# Shaping a nanobody against a winged helix-turn-helix regulator

The target is a winged helix-turn-helix transcriptional regulator from Eubacteriales. The site spans a helical surface, its adjoining loops, and a pair of strands joined by a turn.

Target sequence: MTQKNDFYDENAELLKALSNPTRLKIICLLSENKCNVVSIETSLGIKQSNISRQLFVLKSAGIVKGEREGNEIFYEIINEKVIRLVNCLEN

Starting nanobody: QVQLVETGGGLVQAGGSLRLSCVASGGSFDIYVVGWFRQAPGKERDFVAGIFMSGSNAYYQDSVKGRFTISRDNAKNTVYLQMNSLKPEDTAVYYCKAAARYRDTDDRYYGVWGRGTLVTVSS

Predicted starting complex, target first:
Amino acid sequence: MTQKNDFYDENAELLKALSNPTRLKIICLLSENKCNVVSIETSLGIKQSNISRQLFVLKSAGIVKGEREGNEIFYEIINEKVIRLVNCLEN
Amino acid sequence: QVQLVETGGGLVQAGGSLRLSCVASGGSFDIYVVGWFRQAPGKERDFVAGIFMSGSNAYYQDSVKGRFTISRDNAKNTVYLQMNSLKPEDTAVYYCKAAARYRDTDDRYYGVWGRGTLVTVSS
């Protein structure tokens, strides 16, 4: 029975999606800029295949979304709690 | 089409300094991110540092933090890598890479590499 909106389950999944150094780096970057895979690789030095896997995890957790711009997909944070959490961790 | 040219490589004694430059030139393109990478003999190309052409954030590989500084001069379309306290392990060909966008068409994006500049640090 999970009728309580599953506050603990949802936030545990959110925190699990953020509990990876690579995903945290990507999220910190996205908190300041919309980025495609090339710009994430260029700015952080993470291989594109790894970036794609991490973005899939973040997207599946409802933290980011991708939108096509020309020939690329640009990602941005769509979860307001994550934006506030990143600000807390950085300050 | 944008082209990147690295300069400033050379031979330097351990403990010394070098400043690398990456100059972007070309027609109707915008550069929005630049990174420095390096490749030592027999190794994969490794990330060194990255910077956005807007804002103030720079990113560094852990082994170079405190010794290397990436910076930019947007008026000159140039990104710099100041390398201090150089070690023999820093010996590599250094490449700049840019994330670029075509200015005169739909939002079309691509990555471009420079040809590299050799840095040799002798003991």

Structures and changes in binding alike come from a computer model's assessment of predicted interfaces, not from measurement. Residues are numbered sequentially along each chain, without an antibody numbering scheme. Each mutant is made from, and compared with, the parent sequence, meaning the best design so far.

## The three CDR loops

What happens when the binder's glycine 35 goes to leucine and aspartate 107 to lysine? Gly35 in CDR1 grazes target Thr42, while Asp107 in CDR3 makes a backbone-to-backbone hydrogen bond with target Asn71.

Result: The mutant is far less likely to bind, by the model, and has no reliable pose. Crowding at 35 or charge reversal at 107 could be responsible, but the two cannot be separated.

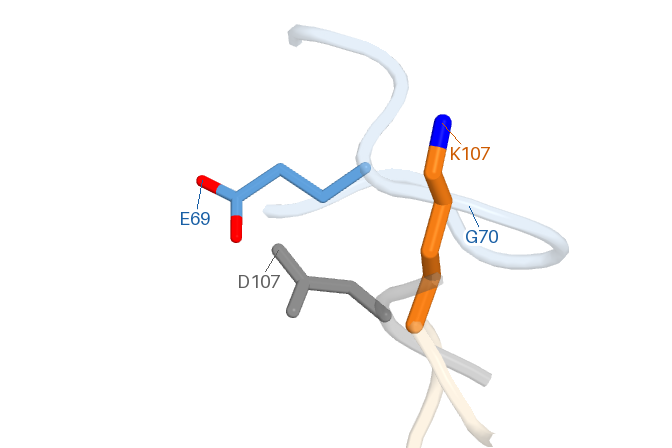
Aspartate 107 to lysine, laid onto the parent's pose, with the old side chain gray, the new one orange, and target Glu69 and Gly70 blue. Each close-up shows one of several predicted models, with close polar atoms joined by dashes; the discussion ignores those that don't recur across predictions.

What about glycine 111 to leucine? This CDR3 glycine makes only marginal contact with target Val38.

Result: The modelled interaction gets much weaker, leaving no dependable structure. Leucine beside valine sounds compatible, but a branched hydrophobic group may not suit this stretch of loop.

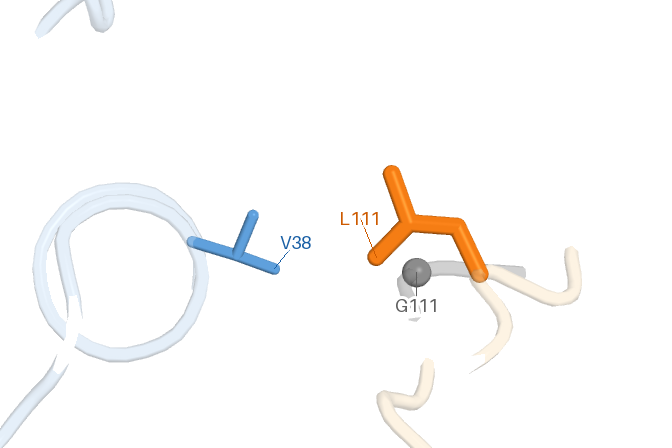
Glycine 111 to leucine, beside target Val38.

In CDR2, Tyr59 rests against target Leu29 and Leu44. How does tyrosine 59 to tryptophan fare?

Result: The model rates binding as less likely. Trp59 keeps both leucines and adds target Cys28, and other binder residues gain contacts with target Glu32 and Phe74. However, binder Glu44 loses its salt bridge to target Lys47, and contacts with target Gly45 and Asn71 are also lost. The larger ring may shift the whole nanobody.

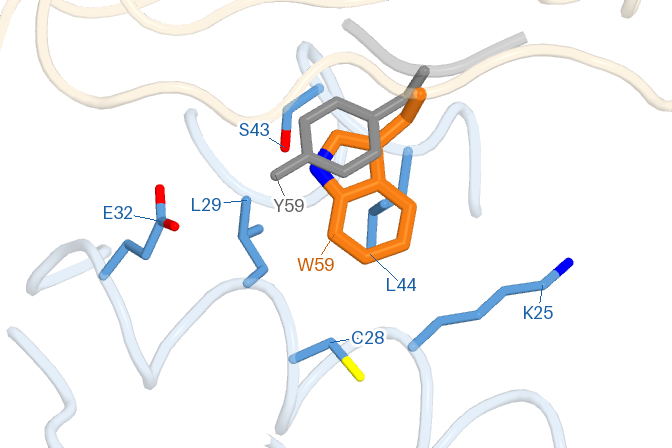
Tyrosine 59 to tryptophan, near target Cys28, Leu29 and Leu44.

Lys97 in CDR3 forms a salt bridge with target Glu41. What follows from changing lysine 97 to glutamine?

Result: Binding becomes far less likely in the model, which cannot place the nanobody with confidence. Glutamine can hydrogen bond but is neutral, so the positive charge probably matters.

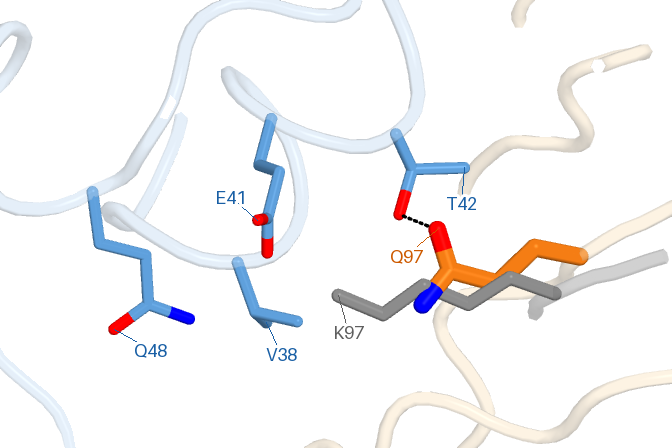
Lysine 97 to glutamine, near target Val38, Glu41 and Thr42.

What does glycine 35 to histidine do, where the binder just brushes target Thr42?

Result: The modelled interaction weakens sharply, with no trustworthy pose. This replacement stands alone, suggesting that position 35 has little room for a large side chain.

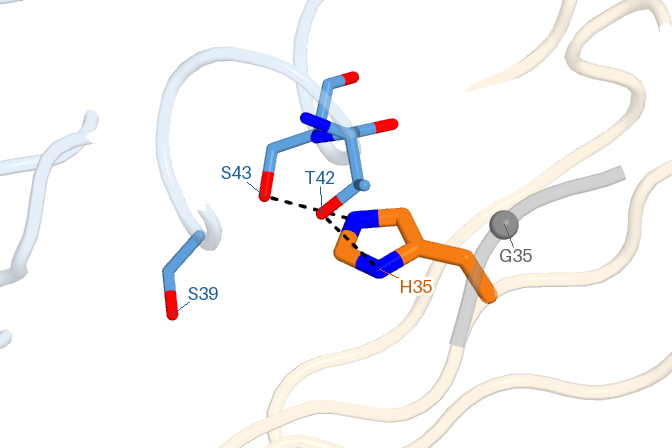
Glycine 35 to histidine, near target Ser39, Thr42 and Ser43.

Suppose we change the binder's tyrosine 59 to leucine. How do its partners, target Leu29 and Leu44, take to an aliphatic neighbour?

Result: This mutant is less likely to bind, by the model, and its placement is uncertain. Since tryptophan also falls short, tyrosine's particular shape or hydroxyl may count for more than hydrophobicity.

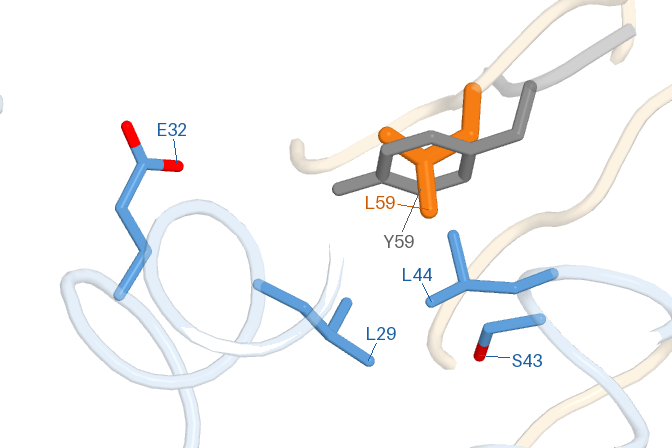
Tyrosine 59 to leucine, near target Leu29, Ser43 and Leu44.

Binder Tyr32 hydrogen bonds to target Asn36 and leans on Ser39, while binder Phe52 covers target Leu29, Asn33, Cys35 and Ser43. What if we change tyrosine 32 to asparagine and phenylalanine 52 to glutamate?

Result: The modelled interaction is much weaker, and no clear pose emerges. Losing either ring, or burying a charge, could explain it.

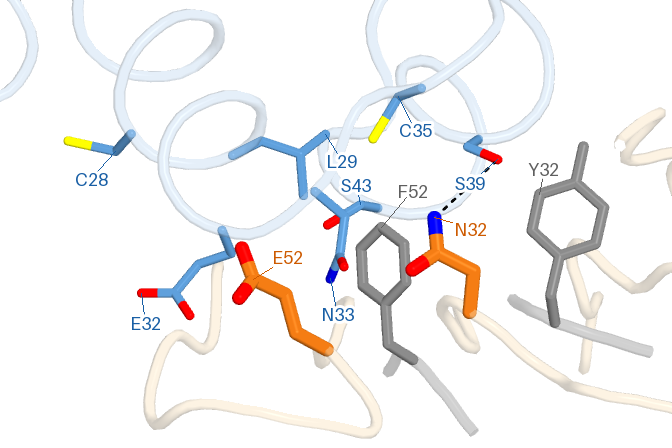
Phenylalanine 52 to glutamate and tyrosine 32 to asparagine, with target Leu29, Asn33, Cys35, Ser39 and Ser43.

## CDR3 and the turn between the strands

Binder Arg108 lightly touches target Asn71, as binder Gly111 does target Val38. What comes of arginine 108 to proline together with glycine 111 to aspartate?

Result: The modelled interaction gets stronger, and both replacements enter the parent sequence. Pro108 lies against target Gly70, and Asp111 against target Val38. Elsewhere, binder Phe52 reaches target Ser39, and binder Ser54 and Lys97 gain hydrogen bonds to target Asn33 and Thr42, respectively. Binder Phe37 leaves target Gly45, and binder Asp107 loses its backbone bond to target Asn71. Proline may stiffen the loop, and aspartate may suit a partly exposed position better than leucine, but neither can be credited alone.

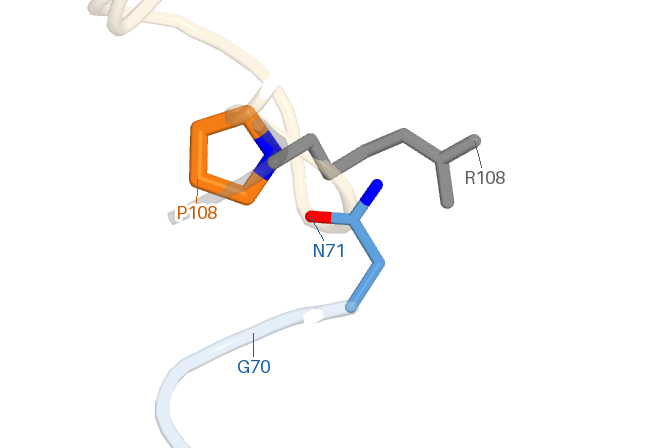
Arginine 108 to proline, beside target Gly70 and Asn71.

## CDR1 and CDR2 on the helical surface

Binder Tyr59 now contacts target Leu29, Ser43 and Leu44, and binder Gly35 still skims target Thr42. How does the model respond to glycine 35 to leucine with tyrosine 59 to isoleucine?

Result: It finds binding far less likely and offers no reliable pose. Both positions have resisted other replacements, so either could be the cause.

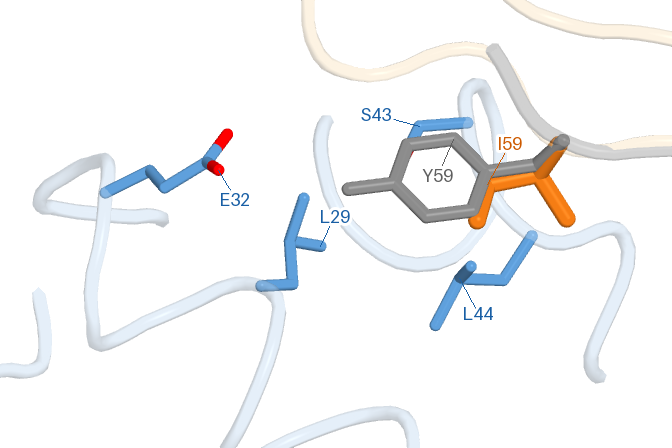
Tyrosine 59 to isoleucine, laid onto the parent's pose near target Leu29, Ser43 and Leu44.

Gly50 in CDR2 sits just within reach of target Thr42 and Ser43. What is the effect of glycine 50 to valine?

Result: The modelled interaction gets far weaker, with no settled arrangement. A glycine with little contact need not mark an empty pocket, and its smallness may be what lets the helix approach.

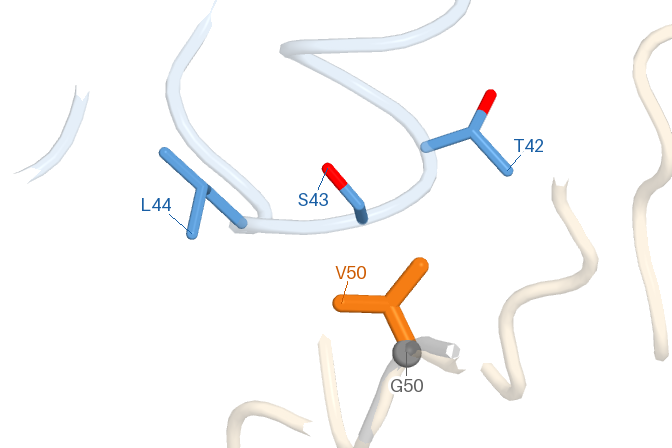
Glycine 50 to valine, laid onto the parent's pose near target Thr42, Ser43 and Leu44.

What does the binder's tyrosine 32 to asparagine do by itself? The tyrosine still bonds to target Asn36 and rests on Ser39.

Result: By the model, the mutant is much less likely to bind, and its pose is unresolved. Asparagine is probably too short to reproduce those contacts. The earlier double mutant therefore says little about glutamate at binder position 52.

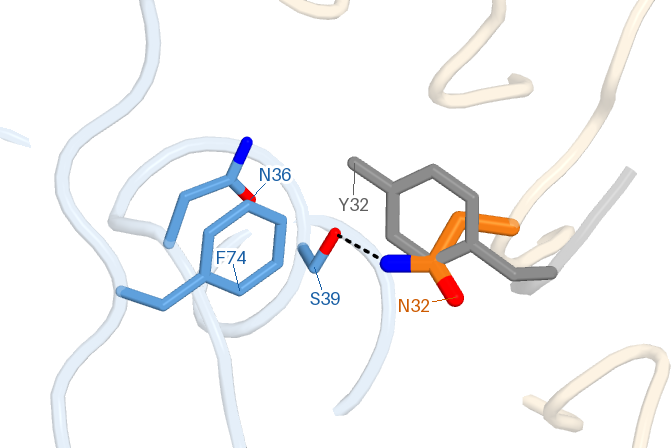
Tyrosine 32 to asparagine, near target Asn36, Ser39 and Phe74.

With CDR3 altered, how does tyrosine 59 to tryptophan fare, where the binder meets target Leu29, Ser43 and Leu44?

Result: The modelled interaction becomes much weaker, this time without a credible pose. The larger penalty suggests that this parent sequence has less freedom to accommodate the bigger ring.

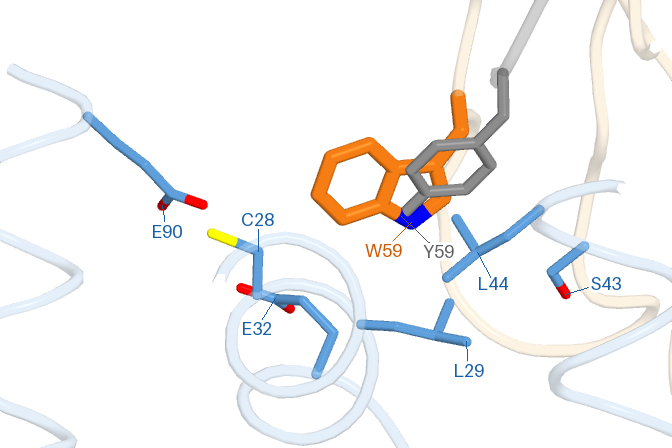
Tyrosine 59 to tryptophan, near target Cys28, Leu29, Ser43 and Leu44.

Asn57 in CDR2 hydrogen bonds to target Glu32. What happens with asparagine 57 to serine?

Result: The predicted likelihood of binding is about the same, and the parent sequence keeps asparagine. Ser57 also bonds to target Glu32, so the two small polar residues appear to do the same job.

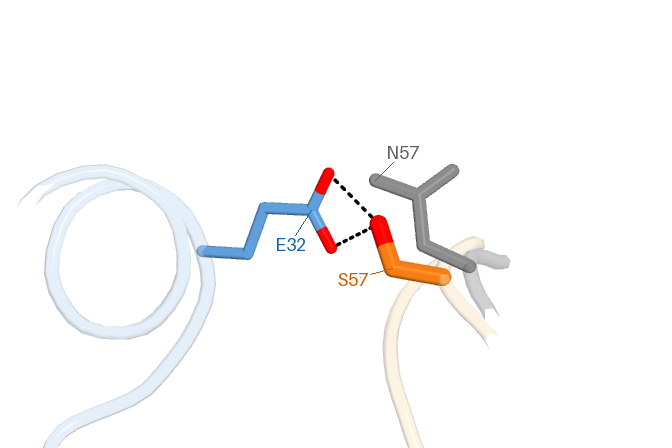
Asparagine 57 to serine, beside target Glu32.

And valine 34 to asparagine, at a CDR1 position that hardly meets target Thr42?

Result: Binding is far less likely, by the model, and no pose is dependable. So slight a contact does not explain this. Valine may instead support the nanobody's own fold.

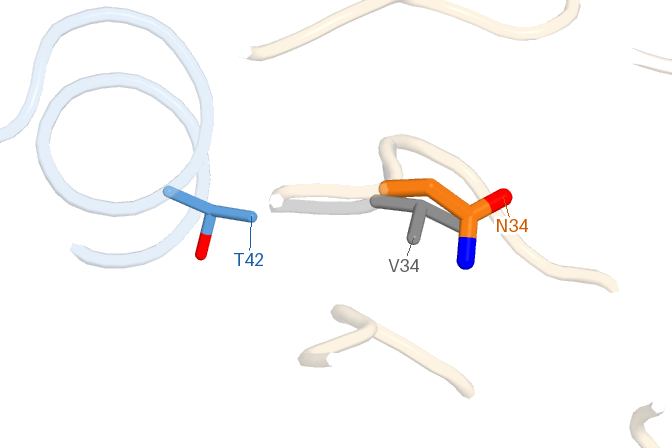
Valine 34 to asparagine, near target Thr42.

Binder Phe52 now spans target Leu29, Asn33, Cys35, Ser39 and Ser43, whereas Asp106 in CDR3 only grazes target Gly70 and Asn71. What do phenylalanine 52 to leucine and aspartate 106 to glutamate do together?

Result: They greatly weaken the modelled interaction and leave the pose uncertain. Losing the broad ring is a plausible cause, although the replacement at 106 cannot be excluded.

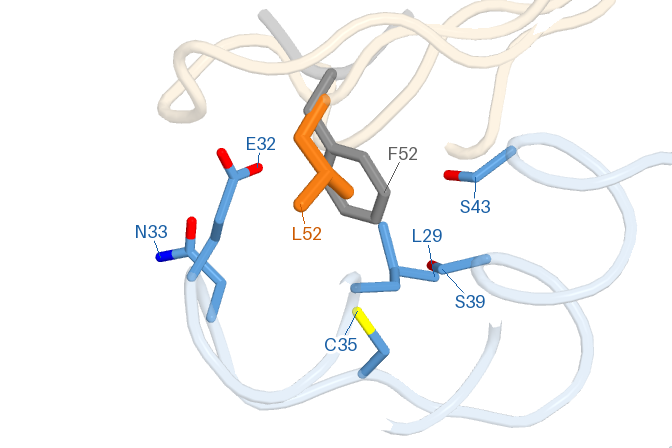
Phenylalanine 52 to leucine, among target Leu29, Asn33, Cys35, Ser39 and Ser43.

How about glycine 50 to proline, where the binder passes close to target Thr42 and Ser43?

Result: The model makes this mutant far less likely to bind and cannot position it reliably. Proline and valine both add bulk and restrict the backbone, so glycine may be needed for space, conformation or both.

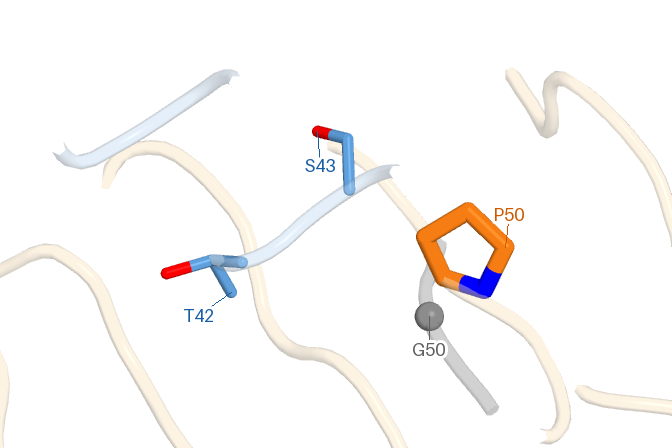
Glycine 50 to proline, near target Thr42 and Ser43.

Binder Asn57 has its hydrogen bond to target Glu32. What happens with asparagine 57 to arginine?

Result: The mutant is more likely to bind, by the model, and becomes the parent sequence. Arg57 forms salt bridges with target Glu32 and Glu90, and hydrogen bonds to target Ser31 and the backbone of Cys28. It also lies against target Cys28 and Glu32, bonding to the latter through its own backbone. Length and positive charge probably let it engage an acidic patch that asparagine and serine reach only in part.

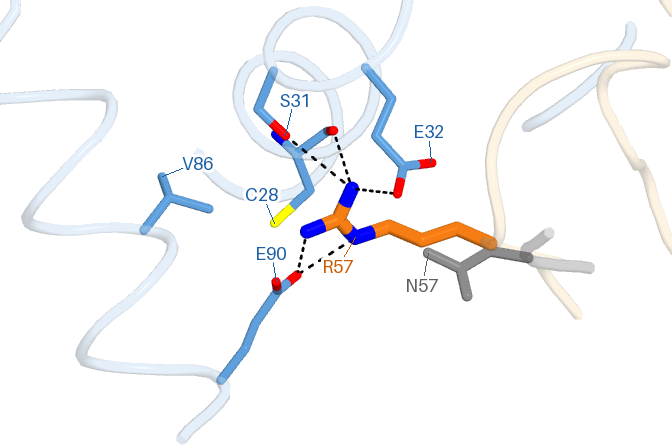
Asparagine 57 to arginine, among target Cys28, Ser31, Glu32 and Glu90.

What does phenylalanine 52 to tyrosine do to the binder's contact with target Leu29, Asn33, Cys35, Ser39 and Ser43?

Result: The modelled interaction gets weaker. Tyr52 retains those partners and adds a hydrogen bond to target Ser39, but binder Arg57 loses its packing against target Cys28. Accommodating the hydroxyl may cost more than the new bond returns.

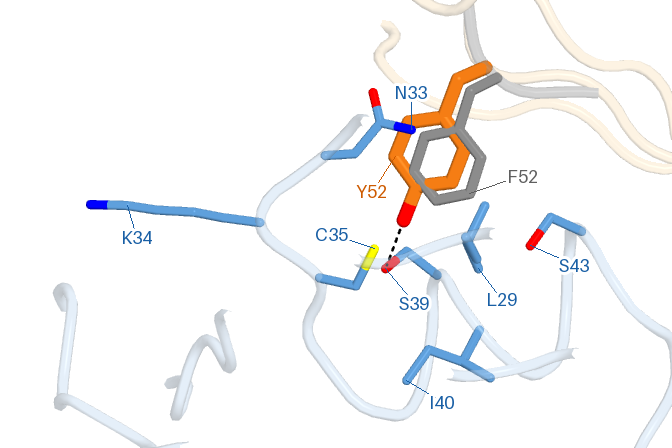
Phenylalanine 52 to tyrosine, among target Leu29, Asn33, Cys35, Ser39 and Ser43.

With Arg57 in the binder, what is the effect of tyrosine 32 to asparagine? The tyrosine's partners remain target Asn36 and Ser39.

Result: Binding is again far less likely in the model, with no convincing pose. The added CDR2 contacts apparently cannot compensate for losing this CDR1 tyrosine.

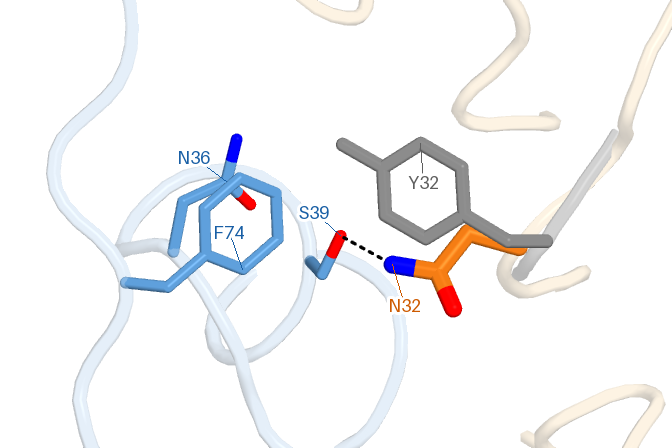
Tyrosine 32 to asparagine, with target Asn36, Ser39 and Phe74.

## The whole interface

The best design carries asparagine 57 to arginine, arginine 108 to proline and glycine 111 to aspartate. By the model it is far more likely to bind than the starting nanobody, although confidence in its predicted interface is only moderate.

Final nanobody: QVQLVETGGGLVQAGGSLRLSCVASGGSFDIYVVGWFRQAPGKERDFVAGIFMSGSRAYYQDSVKGRFTISRDNAKNTVYLQMNSLKPEDTAVYYCKAAARYRDTDDPYYDVWGRGTLVTVSS

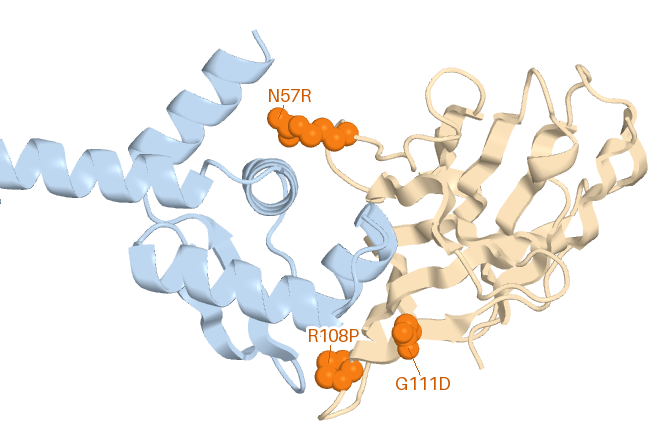
The final complex, with the target pale blue, the binder pale orange and side chains that differ from the start as orange spheres.

What, then, does this target want? On its helical surface, the predictions favor specific aromatic residues in the binder: Tyr32 against target Asn36 and Ser39, Phe52 across the patch around target Leu29 and Cys35, and Tyr59 on target Leu29 and Leu44. Binder Val33 and Phe47 add packing there, and binder Tyr109 covers the strands and their turn, though no mutant tests these three.

The predictions also favor long, positive side chains facing the target's glutamates, with binder Lys97 at target Glu41 and binder Arg57 at target Glu32 and Glu90. In CDR3, they support Pro108 and Asp111 only as a pair.

They disfavor larger residues at binder Gly35 and Gly50, asparagine at 32 or 34, leucine at 111, and removing the charge at 97. Even exchanging one aromatic ring for another at 52 or 59 weakens the modelled interaction, so each new contact has to be weighed against what it disturbs elsewhere.